Researcher: The target is a bacterial peptidase M24 domain-containing protein, possibly just one domain of it.

Target sequence: MVSFGKVSNELRHKQEAVCRVDTVLNLASTPGTPLSEVLQQGIEQYALEGFSDEWHHHHQGGLTGYEGRDVRATPDAPDLIQAPDAVAWNPSITGVKSEDTFLVRDKGVENLTLSEDWPQITSSTSLGTLARPDILER

Starting minibinder sequence: HHHISLKGLNEKERKKVLKELIKKAEELLKRLEENPNDEKVREEIEEELREYHTVFVGDVVRNQTPESKRLFKEFIKVYKEIKLILN

The two are predicted to dock like this:
């Protein structure tokens, strides 16, 4: 995300929150786990951040490029994540969002789209920690 | 109805096809920038872009080499620019 001018404390707080939701969704994307269970963990993180209503404004993502198409997570989606699959989660809170494409491995996930020239924040959650893109001030 | 496949291609052949697709995606972006409100152009670009995206994801998932990842990242930059305009 790019911001012209100073980033407000409210915008920075929302960015940090959405990055933690994004971190939960990616770290929960483990082999054998249904998309519905990953989504549920993301929804719980939204609530922990104080944004429990935001998840239903937009689709949260899911499997990307799977057999020629994307498979979106829904509360009852039975589709299982496998290694190696690609996931692209795009959680949003009004005014901010976070999205990268991750490769699912037998052990952990690999960010395929992380830019080393972009500012990053460390997002720590109960499932672990990921480096997530921060707001770029111009 | 275009089906692009990397099946049976060696690493050199896959690299060539993927680089061509990045160039084609850049051409899609230019065409969309010149015709941003043409519904037929938007539909054609969205369909072609989806096919290219599937090819790139499949390559990086199956091959997982430094080059596959670099090419995927390069394509995704163009992909995101197109999606921003289509949105």
């Amino acid at each position: 995300m790019v911001s012209f001018g100073k980033v407000s404390n409210e915008l920075r707080h929302k960015q940090e929150a959405v990055c933690r939701v994004d971190t939960v969704l990616n770290l929960a994307s483990t082999p054998g786990t249904p998309l519905s269970e990953v989504l549920q963990q993301g929804i719980e993180q939204y609530a922990l951040e104080g944004f429990s209503d935001e998840w239903h404004h937009h689709h949260q993502g899911g499997l990307t490029g799977y057999e020629g198409r994307d498979v979106r997570a829904t509360p009852d989606a039975p589709d299982l994540i496998q290694a190696p699959d690609a996931v692209a989660w795009n959680p949003s809170i009004t005014g901010v969002k976070s999205e990268d494409t991750f490769l699912v491995r037998d052990k952990g996930v690999e960010n395929l789209t992380l830019s080393e020239d972009w500012p990053q924040i460390t997002s720590s959650t109960s499932l672990g920690t990921l480096a997530r893109p921060d707001i770029l001030e111009r | 109805h275009h089906h692009i496949s990397l099946k049976g291609l060696n690493e050199k052949e896959r690299k060539k096809v993927l680089k061509e697709l990045i160039k084609k995606a850049e051409e899609l972006l230019k065409r969309l920038e010149e015709n941003p409100n043409d519904e037929k152009v938007r539909e054609e670009i969205e369909e072609e872009l989806r096919e290219y995206h599937t090819v790139f994801v499949g390559d990086v998932v199956r091959n997982q080499t430094p080059e596959s990842k670099r090419l995927f990242k390069e394509f995704i930059k163009v992909y995101k620019e197109i999606k921003l305009i289509l949105n």

Modeller: All structures and binding effects here are computed predictions, not measurements.

Researcher: What happens with T54D and V60I, both in the binder's second helix?

Modeller: The pair is predicted to weaken binding. T54 rests against the target's G68, whereas the aspartate lies against G65 and brings a negative charge near the target's D70. That repulsion is a plausible cause, since isoleucine at 60 keeps valine's contact with target L112. The starting design remains the running best.

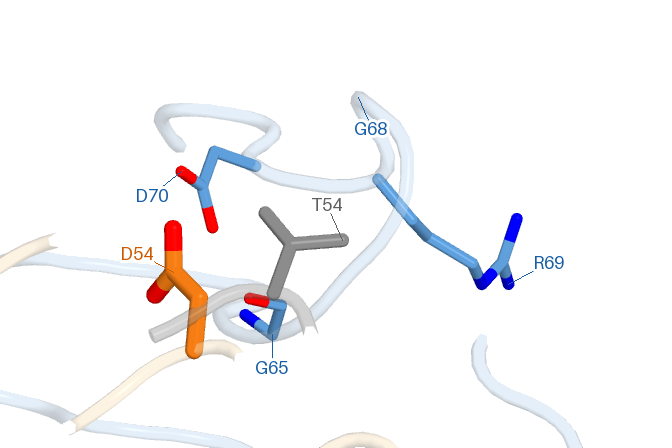
T54D is shown near target G65, G68 and D70, with the old side chain gray, the new one orange and target residues blue. The close-ups each come from a single predicted structure, whose polar contacts are dashed; the description keeps to bonds found in a majority of the models.

Researcher: What about V60K with F72T, which is in the third helix?

Modeller: Predicted binding is greatly reduced. V60 and F72 both touch target L112, and F72 also reaches T101 and T113. The mutant cannot be placed reliably, but a charge and a small polar side chain would probably cover that leucine poorly.

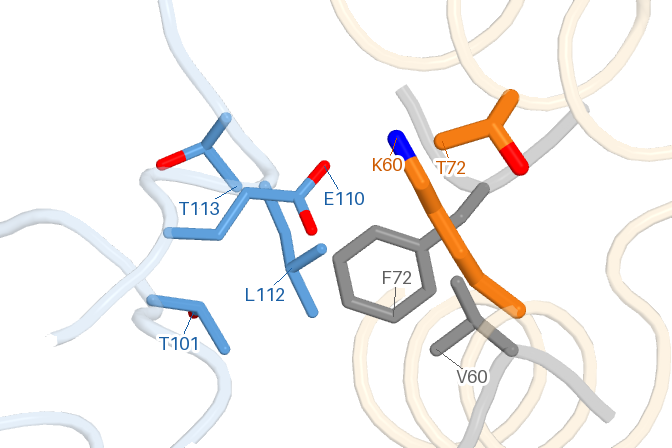
V60K and F72T are shown with target T101, L112 and T113.

Researcher: And V57T with I76V?

Modeller: This is a much poorer predicted binder. Originally V57 sits against target G65 and I76 against T113. Threonine adds a hydroxyl at one site and valine removes a carbon at the other, but without a dependable bound structure, the size of the loss is unexplained.

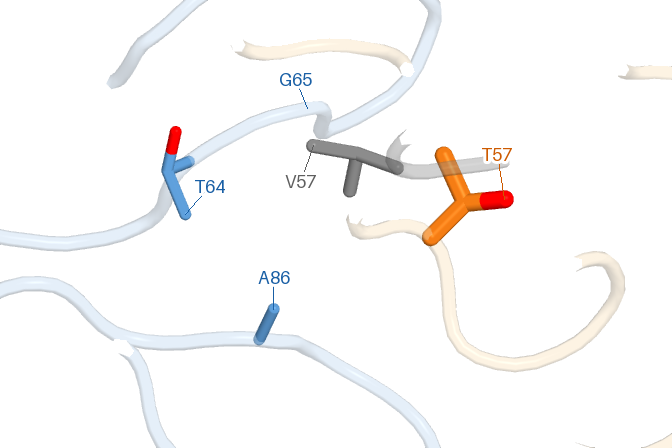
V57T is shown beside target T64, G65 and A86.

Researcher: How does I76V fare with F72I?

Modeller: Predicted binding is essentially unchanged, so neither mutation is kept. I72 holds target L112 and T113 but loses T101, while V76 still meets T113. The binder shifts, giving up contacts with target L103 and L114 as its H53 and V57 engage T101. An aromatic ring at 72 therefore seems dispensable.

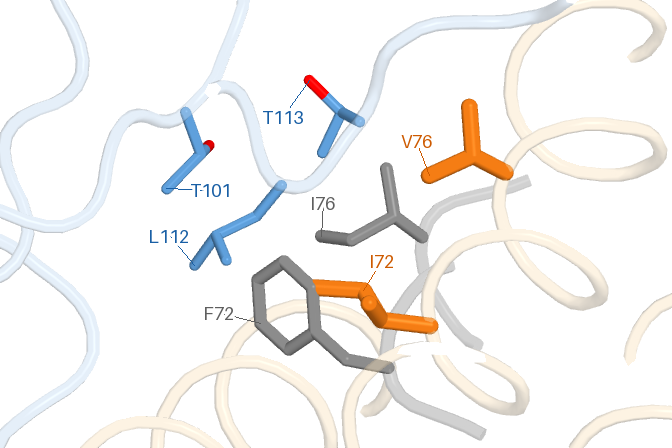
F72I and I76V appear with target T101, L112 and T113.

Researcher: What do V57R and the loop mutation Q64K do?

Modeller: They are predicted to impair binding severely. V57 lies against target G65, and Q64 against L103. No convincing arrangement emerges for the mutant. Contact with glycine means approaching the backbone closely, so a long, charged arginine may not fit, though the lysine could also contribute.

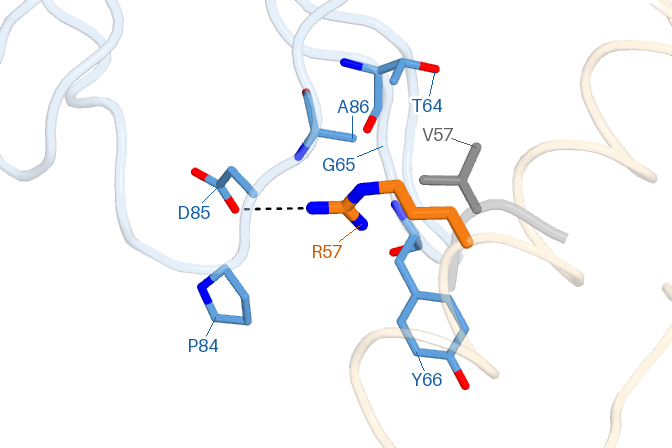
V57R is shown among target T64, G65, P84 and A86.

Researcher: What about the neighbouring mutations F72M and K73D?

Modeller: Predicted binding is reduced. Methionine keeps target L112 but loses phenylalanine's contacts with T101 and T113. K73 touches target T113 and hydrogen bonds to the L114 backbone, whereas the short aspartate makes no lasting contact. The binder also shifts, and thinner coverage of this target loop may explain the loss.

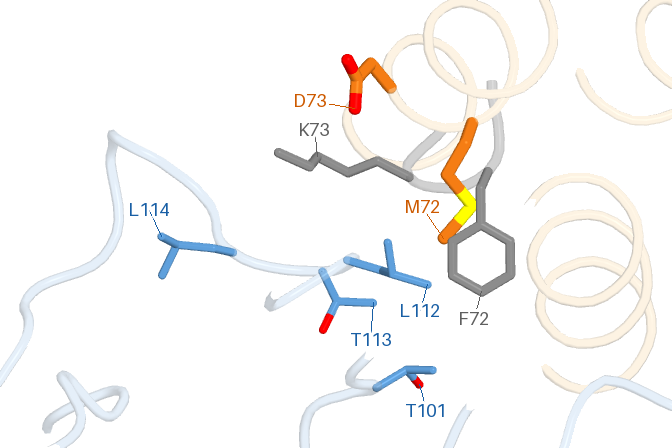
F72M and K73D appear with target T101, L112, T113 and L114.

Researcher: How about I76A and K83R, along the third helix?

Modeller: Together they are predicted to strengthen binding, and this mutant becomes the running best. Alanine still touches target T113 despite its smaller size. K83 has no stable partner, but arginine, with its broad charged group, forms a salt bridge with target E99. Binder H53 also gains a hydrogen bond to T101, while K73 loses its bond to L114. The salt bridge is an attractive explanation, although the mutations' effects cannot be separated.

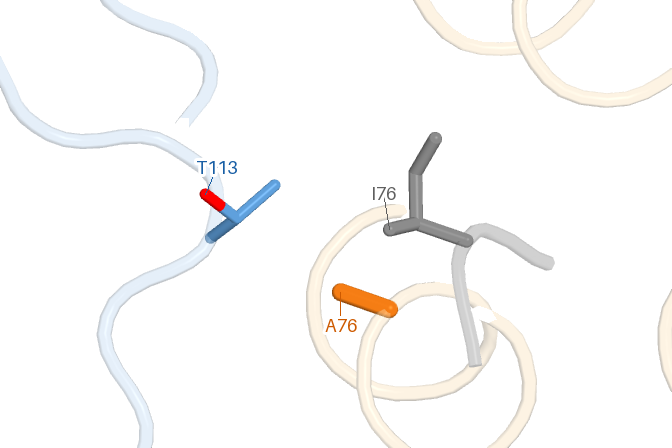
I76A is shown against target T113.

Researcher: On that background, what do H53D and N87E do?

Modeller: They make a far poorer predicted binder. H53, in the second helix, touches target T64 and hydrogen bonds to T101, while the terminal N87 only grazes K97. The mutant's placement is uncertain. Aspartate may be unable to replace histidine's contacts, and extra negative charge may suit the target's acidic residues badly.

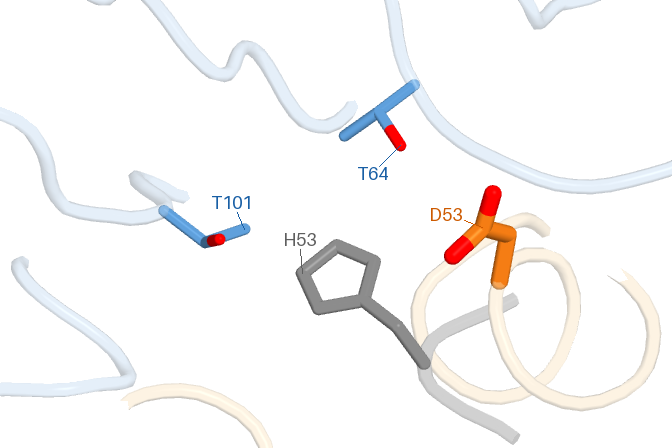
H53D is laid onto the earlier design's pose beside target T64 and T101.

Researcher: And F72Y with K73L?

Modeller: Predicted binding is sharply reduced. Tyrosine keeps phenylalanine's contacts and adds a hydrogen bond to target T101, while position 73 trades target L112 for T113. Farther along the helix, however, K80 stops resting on T113 and R83 loses its salt bridge to E99. Those losses may outweigh the local gain.

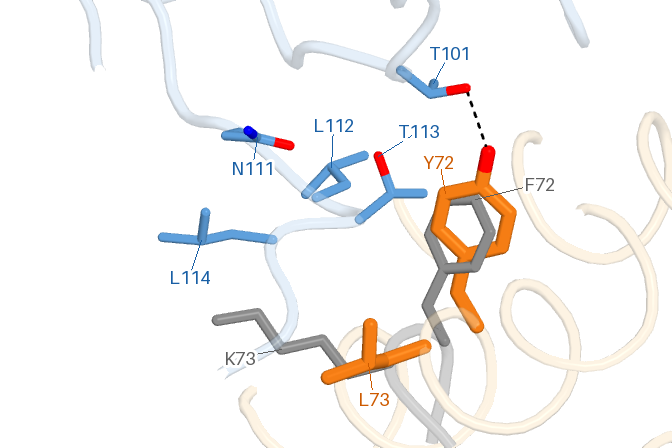
F72Y and K73L are shown with target T101, L112 and T113.

Researcher: What comes of Q64L with F72A?

Modeller: The combination is predicted to weaken binding greatly. Q64 touches target P84 in the running best, and F72 spans T101, L112 and T113. There is no trustworthy model of the new contacts, but alanine is probably too small to fill the ring's space. Losing the polar group at 64 may matter too.

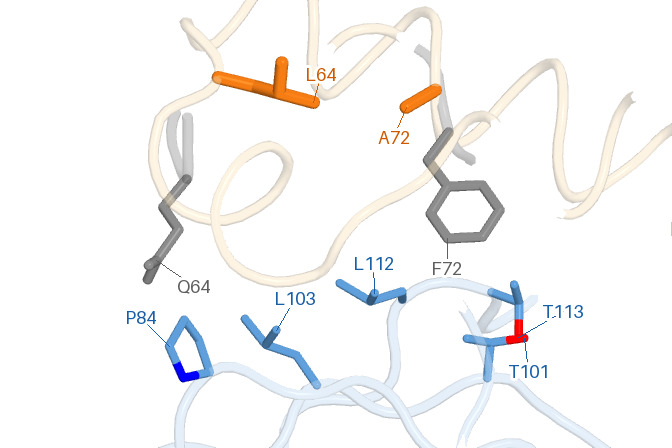
F72A and Q64L are laid onto the earlier design's pose near target P84, T101, L112 and T113.

Researcher: What about V61F in the second helix with R83E?

Modeller: This mutant is a much poorer predicted binder. The charge reversal replaces the salt bridge to target E99 with two acids close together. The bulky F61 meets target L103 and L112 instead of valine's partner P84, and the binder shifts. Both repulsion and altered fit could be responsible.

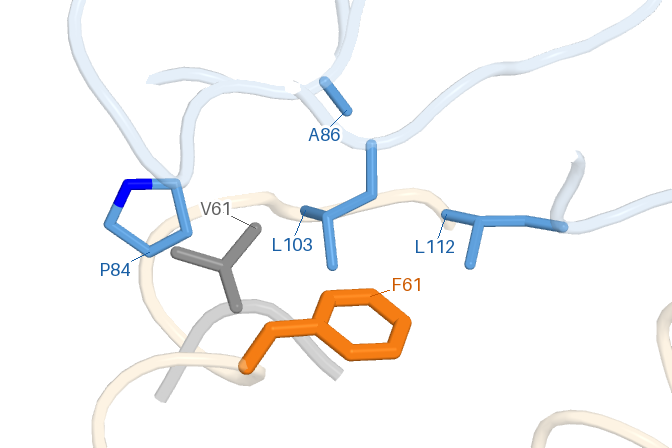
V61F appears among target P84, A86, L103 and L112.

Researcher: How do T54V and V60I fare?

Modeller: They are predicted to impair binding. Valine extends position 54's contact from target G65 to G68 and R69, and I60 stays on L112. Elsewhere, binder K69 and K80 lose packing against E110 and T113. Wider contact does not ensure a gain, and removing threonine's hydroxyl may be unhelpful beside the loop's polar backbone.

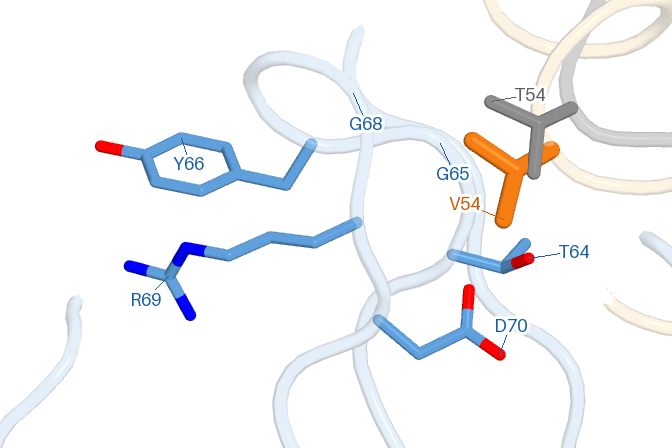
T54V is shown beside target G65, G68 and R69.

Researcher: And V61A with R83M?

Modeller: Predicted binding is strongly reduced. Where valine sits against target P84, alanine only brushes P84 and L103. The uncharged methionine cannot reproduce arginine's salt bridge to target E99 and finds no consistent partner. This suggests that losing these contacts is costly even without introducing repulsion.

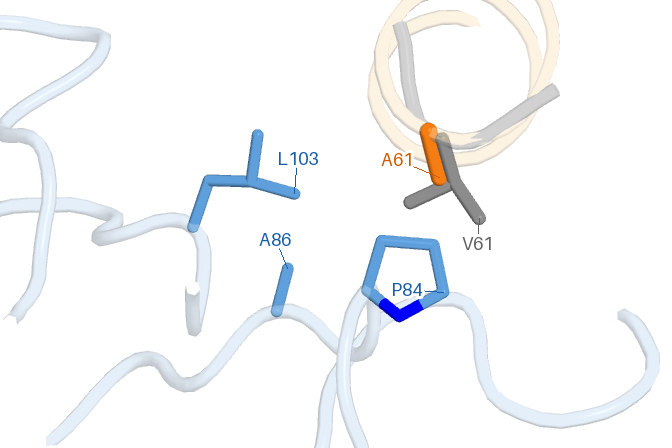
V61A is shown with target P84, A86 and L103.

Researcher: What do K69F and A76V do in the third helix?

Modeller: They give a poorer predicted binder. K69 touches target L112 and forms a salt bridge with E110, though it lies near the positive R105. Phenylalanine exchanges both charge interactions for nonpolar contact with L103 and L112. V76 keeps target T113, but binder H53, F72 and K73 lose some packing. The contacts do not single out either mutation.

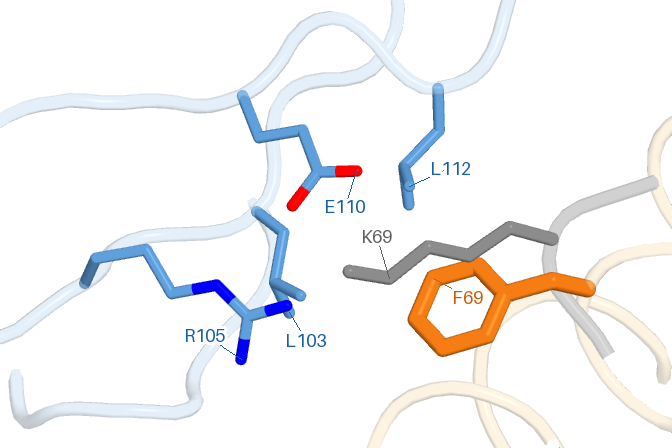
K69F appears with target L103, R105, E110 and L112.

Researcher: How about F72L with N87R?

Modeller: Predicted binding is about the same, and the running best stands. Leucine, like isoleucine earlier, retains target L112 and T113, while binder V57 takes over contact with target T101. R87 hydrogen bonds to the target's G95 backbone, where asparagine only skims K97. A large, branched hydrophobic residue again seems adequate at 72.

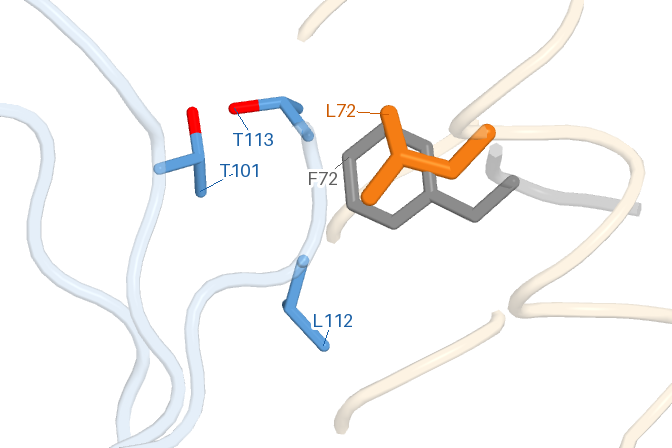
F72L is shown against target T101, L112 and T113.

Researcher: What happens with K73V and L84R, both in the third helix?

Modeller: These are predicted to weaken binding. Valine scarcely reaches target L112, which the longer lysine rests on. L84 lightly touches target M1, V2 and W118, whereas arginine lies against W118 and hydrogen bonds to S115. Those gains may not repay the looser fit around binder positions 73 and 69, the latter losing its packing against E110.

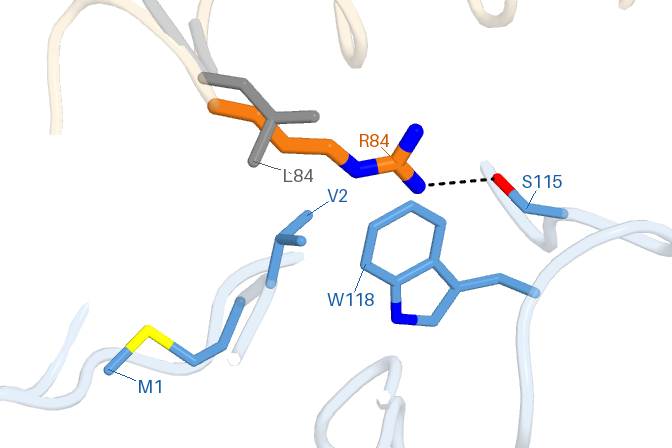
L84R appears among target M1, V2, S115 and W118.

Researcher: And T54Y with K80T?

Modeller: Predicted binding is greatly reduced. Threonine at 80 keeps lysine's hydrogen bond to the target's T113 backbone but forfeits its salt bridge with D100. Tyrosine spreads from target G65 onto G68 and R69, bonding to the G68 backbone. The binder shifts, with H53 losing its bond to T101 and V60 leaving L112. The added bulk and the missing charge may both contribute.

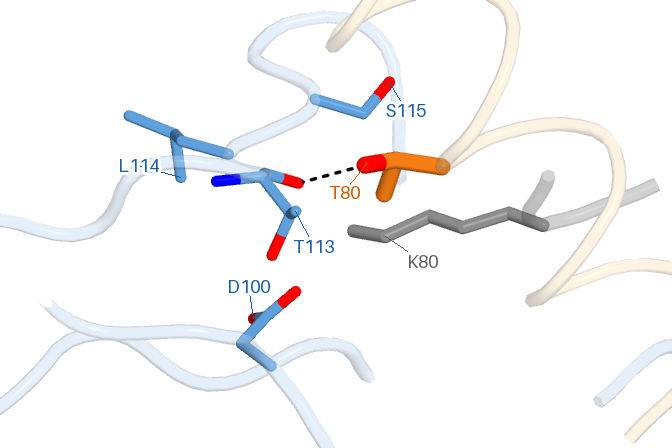
K80T is shown with target D100, T113 and S115.

Researcher: What about T54N with E81L?

Modeller: This is a better predicted binder and becomes the running best. Asparagine keeps threonine's contact with target G65 and adds hydrogen bonds to T64 and the G65 backbone. A neutral amide can donate and accept hydrogen bonds without aspartate's repulsion from target D70. Position 81, in the third helix, has no persistent target contact before or after, so N54 offers the clearer explanation, though L81 may help indirectly.

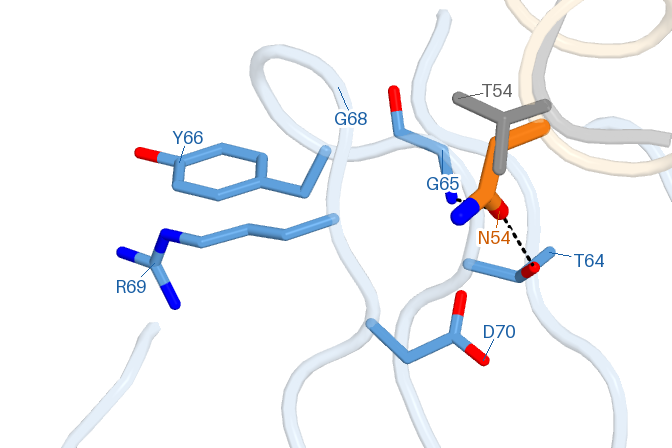
T54N is shown beside target T64, G65 and D70.

Researcher: From there, what do V60I and K69F do?

Modeller: They leave predicted binding roughly unchanged and are not carried forward. Position 60 moves from target L112 to L103, and F69 covers both leucines in place of lysine's salt bridge to E110. Binder K73 gains a salt bridge with E116 and N87 a hydrogen bond to E99, which may compensate.

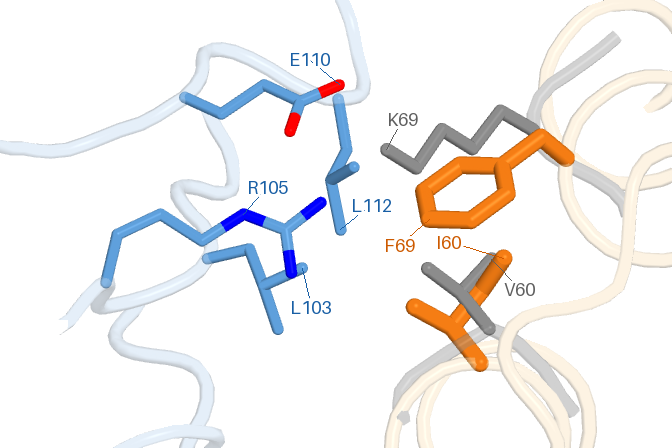
K69F and V60I appear with target L103, R105, E110 and L112.

Researcher: Which design is best overall?

Modeller: The one carrying T54N, I76A, E81L and K83R. It is a far better predicted binder than the starting design, and its interface is modelled with confidence.

Final sequence: HHHISLKGLNEKERKKVLKELIKKAEELLKRLEENPNDEKVREEIEEELREYHNVFVGDVVRNQTPESKRLFKEFAKVYKLIRLILN

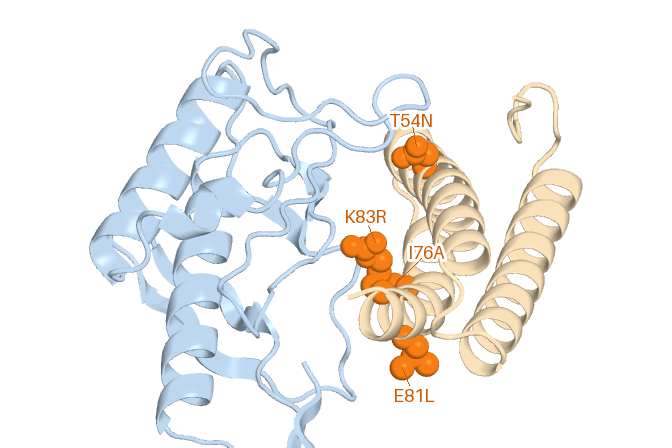
The whole final complex is shown with the target pale blue, the binder pale orange and the side chains that differ from the start as orange spheres.

Researcher: What does this target want from a binder?

Modeller: On the binder's second helix, the predictions favor hydrogen bonding followed by compact hydrophobic contact. H53 bonds to target T64 and T101, and N54 to T64 and the G65 backbone. Valines at 57, 60 and 61 fit against target T64 and G65, L112, and P84 respectively, with the binder's Q64 also meeting P84.

On the third helix, they favor a large hydrophobic residue at 72 over target L112 and T113. Phenylalanine serves, and leucine or isoleucine appears tolerated, while alanine suffices at 76. Positive side chains match the target's acids: K80 with D100, R83 with E99 and K69 with E110, although that last pairing seems replaceable in some settings.

The predictions disfavor acids at binder positions 53, 54 and 83, valine or tyrosine at 54, polar or charged replacements at 57 and 60, and large size changes at 61. They also disfavor small residues, methionine or tyrosine at 72, and losing the long basic side chains at 73, 80 or 83. Because every mutant pairs two mutations, these preferences for individual positions remain inferences.